Engineer: The starting design is a 93-residue minibinder: NQLARFINRAIPAARRLLEAVRRGEVDLDSEVRLSEIMIAAYQAVAREYIAELPPDEARGFRRNLRELERIGRAYRRAAAAWRARNPGRSSSS

Its target is the FlgN protein from Maribacter: MAKQQITSKQNEKLKELHWKIQQWKIQFQVIDDEILFLERLLNSSAFKSNTPNLFERLEGYKTKIEELKYNIKTIRNSISVHENSLGEMFDVPENNNNQYYYQAHNQLKSNMSDCFKKFQILKCEIFNYTGTILIT

The two are predicted to dock like this:
């Protein structure tokens, strides 16, 4: 079967967009692994038994982790929609929807940045709290 | 499978923290303290995972736990050295 030829410039742009989407997916895989670690830490028996409000504090952090996981799920769905839009953009090359695609891309990038920042803040909060009560 | 993934991330992460403090690539005592906490937390989680395994599966992972513990001890020594070189940056007098 004959493969349609894409200009060298268009092909490089396609590869760049695809590469960026794959980097976002990799970032979420790393965050998934870190969340599993934090969940195991928060559910561990590694804490001093006489810690004031221990159950309430640990449950509060677990709740914040669940909220973050929901946000990640929402963003993952948006990544899938964005990836499909890339395929449609190349099926209709004369369509002026490229501007809307790039606007959606930038919004998704912003949403991912905010999610990553929230995760880093939560991670630091959990370590700073648990560090005061770990049995060493 | 979860333990293997955890160990494959935790040991390199702890080694990077150790190298950073040894090379003086840390500016604040709060960064050193956070690293000490993270390495201790890695050990605590590894102990919990290993305790849940059958003895024959646990044996191999105990070597990994001993490595984390060795890194933790080395980190405490390196952190003490860093604090001695940087007394104005310590959080306690």
């Amino acid at each position: 079967m004959a493969k349609q030829q894409i200009t060298s410039k268009q092909n490089e742009k396609l590869k760049e967009l695809h590469w960026k989407i794959q980097q976002w997916k990799i970032q979420f895989q790393v965050i998934d692994d870190e969340i599993l670690f934090l969940e195991r830490l928060l559910n561990s028996s590694a804490f001093k038994s006489n810690t004031p409000n221990l159950f309430e504090r640990l449950e509060g952090y677990k709740t914040k982790i669940e909220e973050l996981k929901y946000n990640i799920k929402t963003i993952r769905n948006s990544i899938s929609v964005h990836e499909n839009s890339l395929g449609e953009m190349f099926d209709v090359p004369e369509n002026n929807n490229n501007q809307y695609y790039y606007q959606a891309h930038n919004q998704l990038k912003s949403n991912m940045s905010d999610c990553f920042k929230k995760f880093q803040i939560l991670k630091c909060e959990i370590f700073n709290y648990t560090g005061t009560i770990l049995i060493t | 499978n979860q333990l293997a993934r955890f160990i494959n991330r935790a040991i390199p992460a702890a080694r990077r923290l150790l190298e950073a403090v040894r090379r003086g690539e840390v500016d604040l005592d709060s960064e050193v303290r956070l690293s000490e906490i993270m390495i201790a937390a890695y050990q605590a989680v590894a102990r919990e995972y290993i305790a849940e395994l059958p003895p024959d599966e646990a044996r191999g992972f105990r070597r990994n736990l001993r490595e984390l513990e060795r890194i933790g001890r080395a980190y405490r020594r390196a952190a003490a050295a860093w604090r001695a070189r940087n007394p104005g940056r310590s959080s306690s007098s």

How does the binder sit?

Analyst: Every structure and binding outcome here is computed, with nothing measured. On binder helix 1, Phe6 rests against target Phe37, while Arg5 and Arg9 form salt bridges with target Asp33. On helix 2, Leu34, Ile37, Met38 and Ala41 gather around target Phe127, and Tyr42 and Val45 meet target Phe37. Farther along, binder Glu48 reaches the target's Ser44–Ser45 loop, and binder Tyr49 and Glu52 engage target Arg40.

Engineer: Would V45Y be expected to bind less well than the starting design?

Analyst: Yes, far weaker binding is predicted. Binder Val45 nestles among target Phe37, Arg40 and Leu41, whereas the tyrosine design cannot be placed reliably. The ring is probably too large for that space.

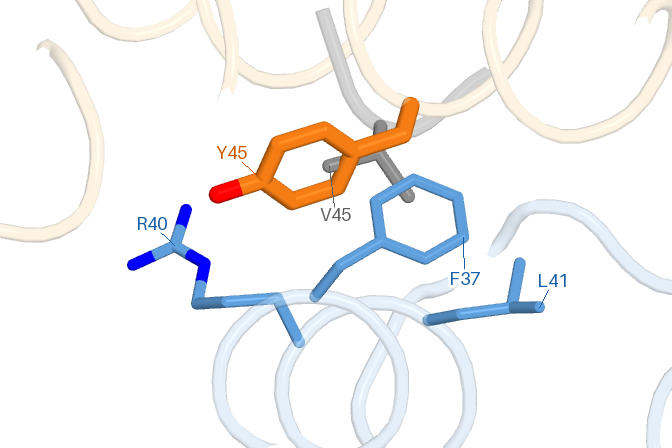
V45Y beside target Phe37, Arg40 and Leu41, with the old side chain gray, the new one orange and target residues blue. Here and below, any dashes link polar atoms that lie close in one sampled model; some don't hold up in repeat predictions, and the text doesn't count them.

Engineer: Is predicted binding preserved, improved or reduced following M38Q?

Analyst: Improved, making this the best design so far. Binder Gln38 lies against target Phe127 just as methionine does, so the contacts don't explain the gain.

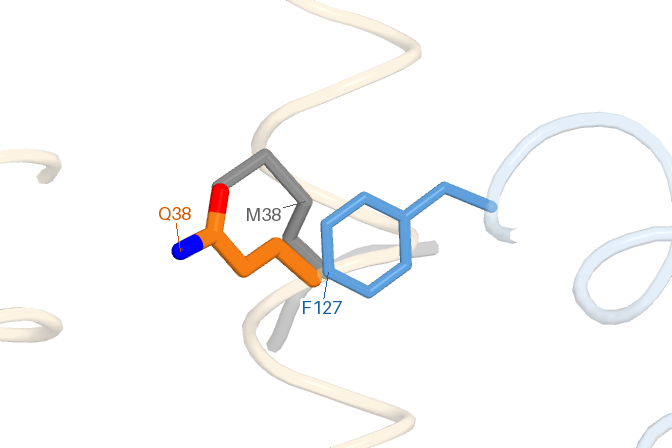
M38Q beside target Phe127.

Engineer: With Gln38 kept, is the target expected to be bound less tightly after V45E?

Analyst: Yes, far less tightly. Valine's fit against target Phe37, Arg40 and Leu41 gives way to an uncertain binding arrangement. Burying a charge among hydrophobic residues likely costs more than pairing with the arginine could repay.

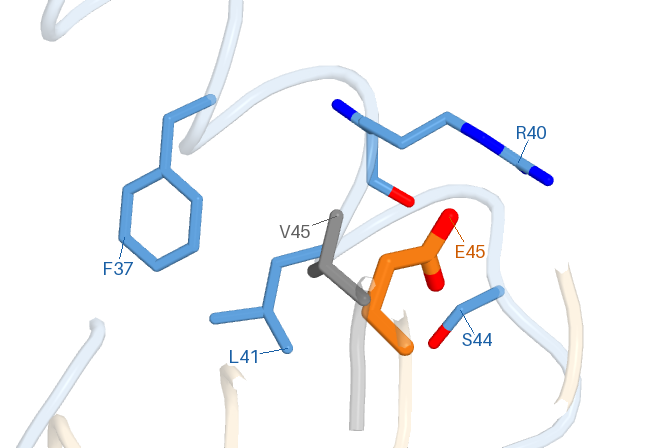
V45E overlaid on the earlier design's pose, with target Phe37, Arg40, Leu41 and Ser44.

Engineer: Would you label R9W a predicted gain, loss or neutral change?

Analyst: Neutral, so Arg9 stays. Tryptophan gives up the salt bridge to target Asp33 but lies across Asp33, Glu34 and Phe37, while binder Glu48 gains a salt bridge to target Arg40. These changes may offset each other.

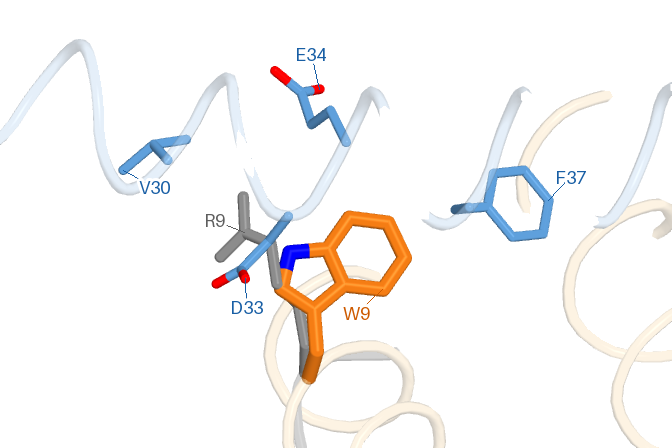
R9W with target Val30, Asp33, Glu34 and Phe37.

Engineer: Is the Y49S design predicted to be the better binder?

Analyst: No, it is predicted worse. Binder Tyr49 leans on target Arg40. Serine hydrogen-bonds to that arginine instead, and binder Glu52 loses its salt bridge to it. The new bond seems a poor exchange.

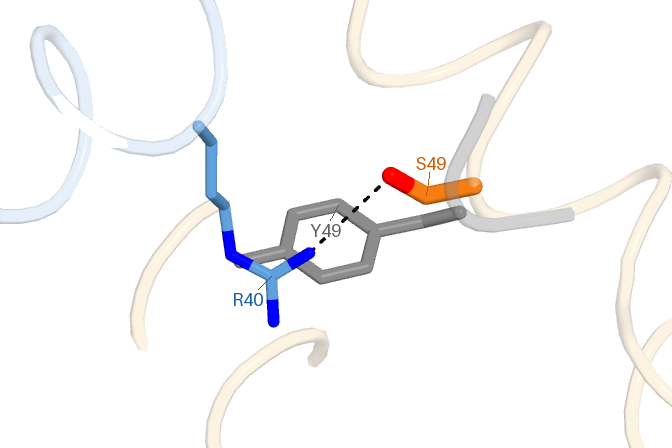
Y49S beside target Arg40.

Engineer: Does Y42D make the binder stickier in the predictions?

Analyst: No, less sticky. Both side chains touch target Phe37, but a short, charged aspartate is presumably a poorer neighbour for that ring than another aromatic ring is.

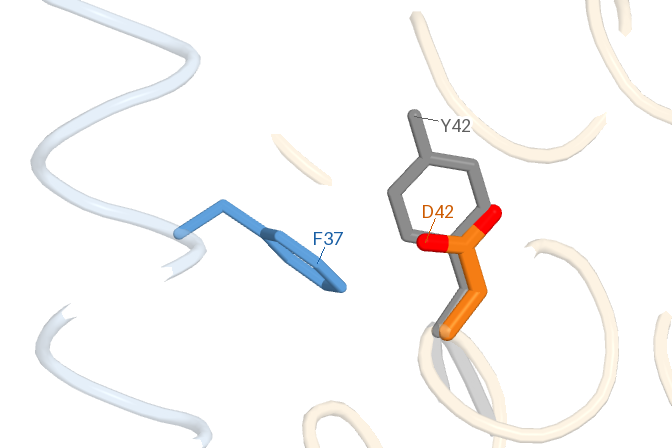
Y42D beside target Phe37.

Engineer: Would weaker binding be expected from Q38K?

Analyst: No, comparable binding is expected, and Gln38 stays. Lysine keeps the contact with target Phe127, perhaps through its hydrocarbon stem, although binder Leu34 loses touch with target Cys124.

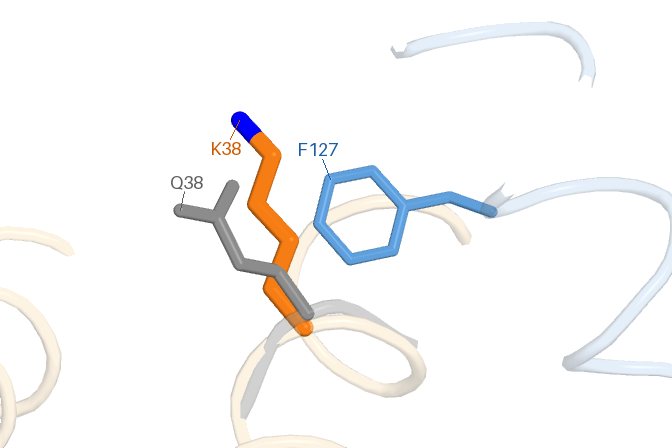
Q38K beside target Phe127.

Engineer: Following Q43L, is modelled binding preserved, improved or reduced?

Analyst: Reduced. Neither glutamine nor leucine at this helix 2 position touches the target consistently, so the contacts offer no explanation.

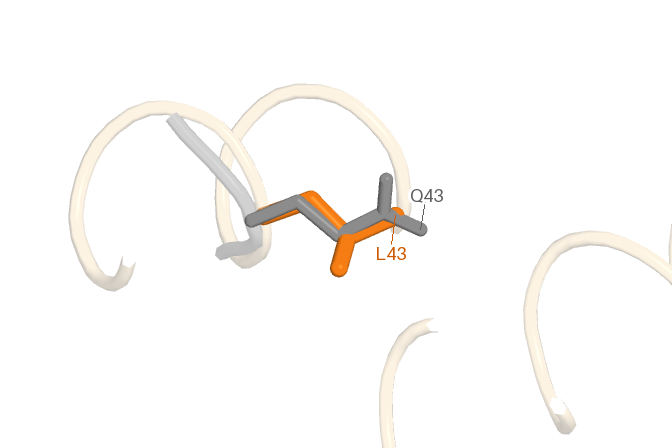
Q43L, with no target residue near enough to draw.

Engineer: Should we expect the target to be held less tightly after A40G?

Analyst: Yes, less tightly. Ala40 on binder helix 2 only grazes target Leu134, and glycine makes no lasting contact. Losing the methyl group may matter, as may glycine's tendency to destabilize helices.

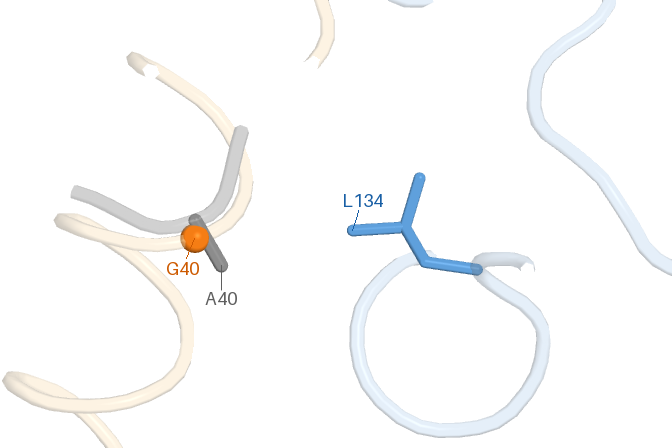
A40G near target Leu134.

Engineer: Is L34M a gain, a loss or neutral for computed binding?

Analyst: Neutral, and Leu34 is retained. The binder's leucine meets target Cys124 and Phe127, while methionine keeps only Phe127. Either hydrophobic side chain appears adequate.

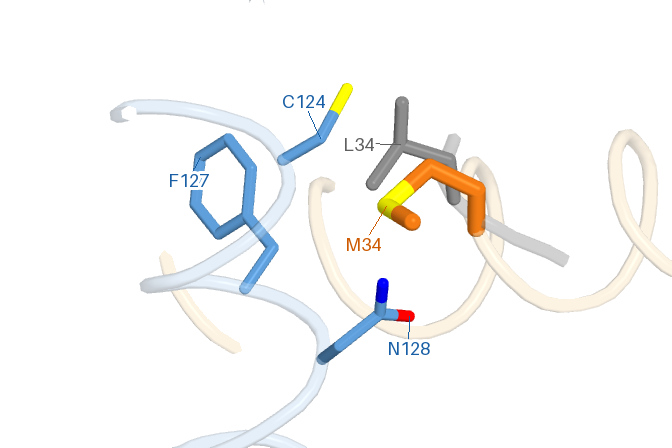
L34M with target Cys124, Phe127 and Asn128.

Engineer: Is Q43M predicted to bind better than the best design so far?

Analyst: No, it is predicted comparable, so Gln43 stays. Methionine, like glutamine, has no persistent partner on the target. Why it is tolerated when leucine isn't remains unclear.

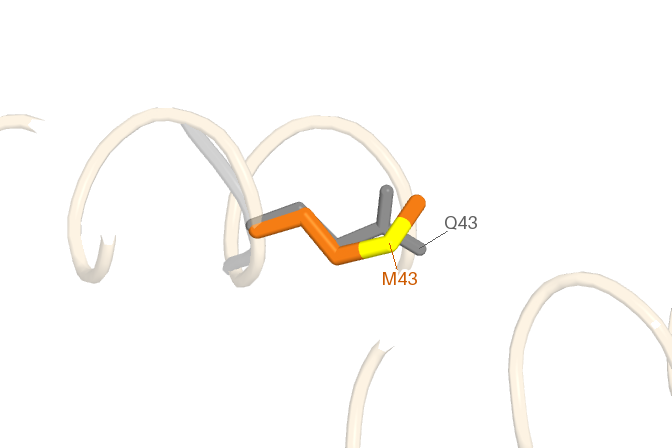
Q43M, with no target residue within drawing range.

Engineer: Is E48Q expected to make the binder stickier?

Analyst: No, less sticky. Binder Glu48 rests against target Ser44 and Ser45, and glutamine replaces that packing with a hydrogen bond to Ser45. The altered fit might be unfavorable in this design, but the contacts don't establish a cause.

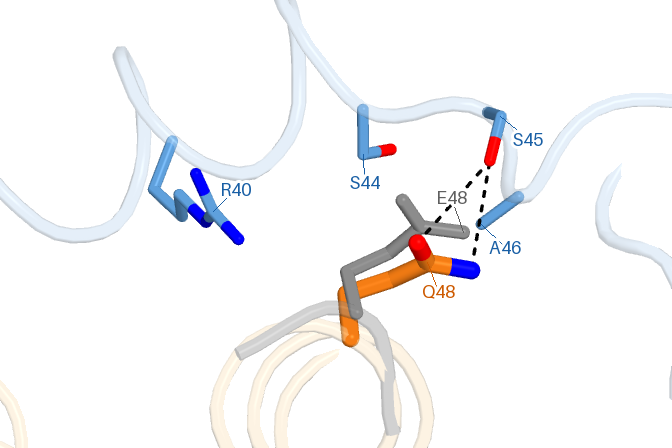
E48Q with target Arg40, Ser44, Ser45 and Ala46.

Engineer: Would I37Y be expected to bind less well?

Analyst: No, better binding is predicted, and it becomes the best design so far. Binder Ile37 covers target Phe127 and Gly131; tyrosine keeps both and extends to Asn128 and Thr132. The target's glycine, lacking a side chain, plausibly leaves room for a broad ring. Binder Glu48 also gains a hydrogen bond to target Ser44 while losing its packing against Ser45.

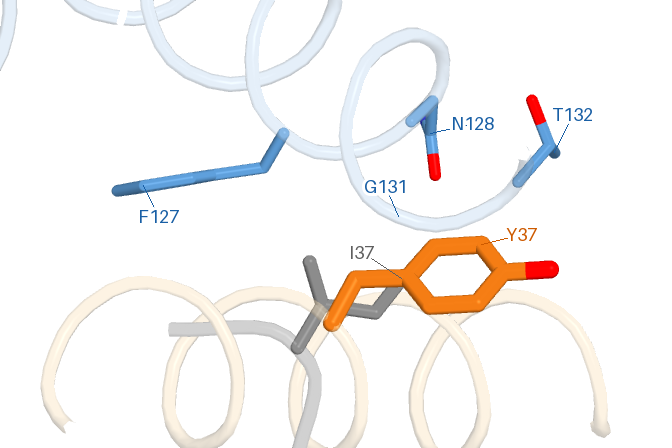
I37Y with target Phe127, Asn128, Gly131 and Thr132.

Engineer: With Tyr37 carried forward, does F6K preserve, improve or reduce predicted binding?

Analyst: It preserves it, and Phe6 stays. Lysine still touches target Phe37 and adds packing and a salt bridge with target Glu34. That may be balanced by losses elsewhere: binder Arg5's salt bridge to target Asp33, binder Leu34's contact with target Phe127, and binder Glu48's hydrogen bond to target Ser44.

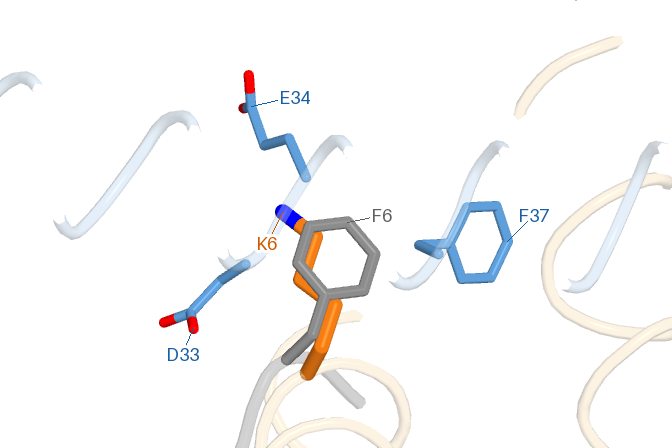
F6K with target Asp33, Glu34 and Phe37.

Engineer: Is the target predicted to be bound less tightly after Y42F?

Analyst: No, about equally tightly, so Tyr42 remains. Either ring sits against target Phe37. Taken with the aspartate result, this suggests that the ring matters and the hydroxyl is dispensable.

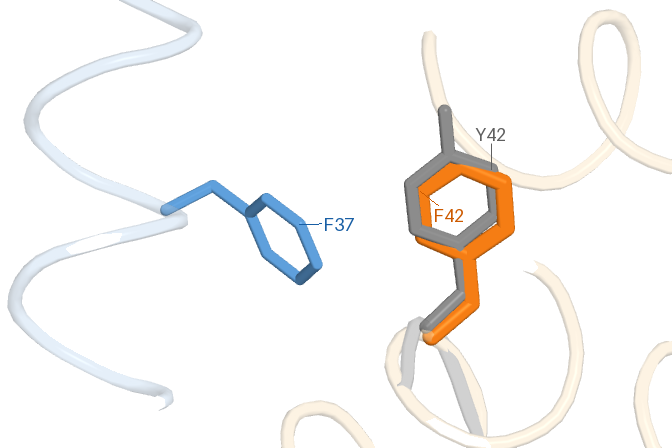
Y42F beside target Phe37.

Engineer: How would you label I7F for modelled binding: gain, loss or neutral?

Analyst: A gain, giving a new best design so far. Ile7 on binder helix 1 has no regular target contact, whereas phenylalanine reaches target Phe37. Binder Gln2 also gains hydrogen bonds to target Asp33 and the Asp32 backbone, plus packing against Asp33, while binder Tyr49 comes off target Arg40. Both the aromatic contact and these adjustments may contribute.

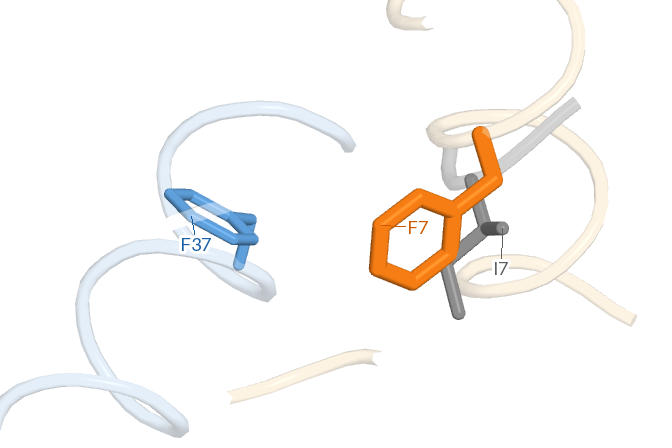
I7F beside target Phe37.

Engineer: With Phe7 in place, is E48W predicted to be the better binder?

Analyst: No, it is predicted comparable, and Glu48 stays. Tryptophan lies against target Ser44 and Ser45 without glutamate's hydrogen bonds to them. Binder Leu3 also parts from target Arg40, and binder Phe7 from target Phe37. The ring's packing may compensate.

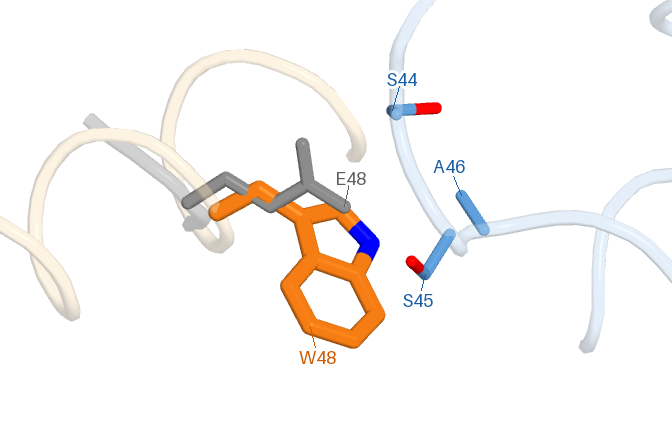
E48W with target Ser44, Ser45 and Ala46.

Engineer: Does E48T make the modelled binder stickier?

Analyst: No, about equally sticky, so Glu48 is kept. Threonine loses glutamate's hold on target Ser44 and Ser45 and finds no stable replacement. Those loop contacts therefore look dispensable here, which leaves glutamine's earlier penalty unexplained.

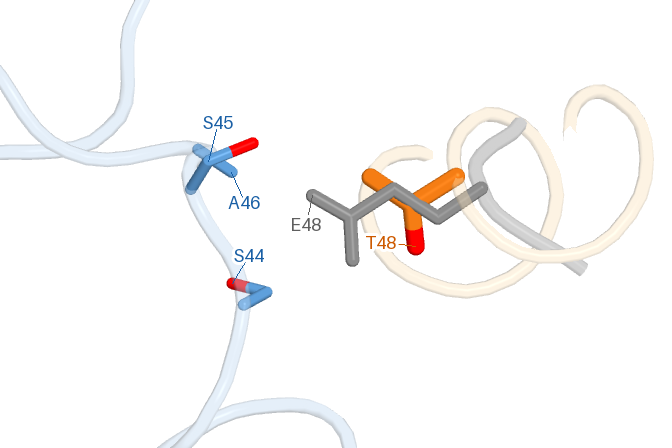
E48T with target Ser44, Ser45 and Ala46.

Engineer: Which design is best overall?

Analyst: M38Q+I37Y+I7F, which has a confidently modelled interface and is predicted to bind far better than the start. Its sequence is: NQLARFFNRAIPAARRLLEAVRRGEVDLDSEVRLSEYQIAAYQAVAREYIAELPPDEARGFRRNLRELERIGRAYRRAAAAWRARNPGRSSSS

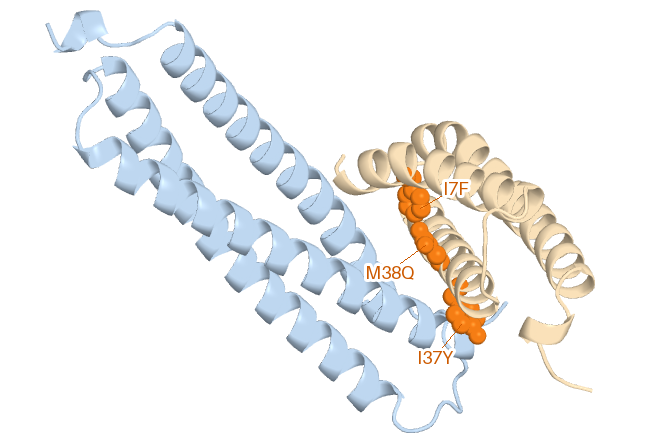
The final complex, with the target pale blue, the binder pale orange and the M38Q+I37Y+I7F side chains as orange spheres.

Engineer: What does this target want from a binder?

Analyst: The predictions favor covering two helical patches, centred on target Phe37 and Phe127. Around target Phe37, they favor phenylalanine at binder position 7, an aromatic ring at 42 and compact valine at 45. Around target Phe127, they favor tyrosine at binder position 37, glutamine or lysine over methionine at 38, and either leucine or methionine at 34.

The polar margins appear more forgiving. Binder Gln2, Arg5 and Arg9 engage target Asp33, and binder Glu52 pairs with target Arg40, but of these only position 9 is varied, and it accepts tryptophan. Binder position 6 tolerates lysine, and 48 tolerates tryptophan or threonine.

Above all, the predictions disfavor a bulky ring or a negative charge at binder position 45. They also count against aspartate at 42, glycine at 40, serine at 49 and, for unclear reasons, leucine at 43 and glutamine at 48.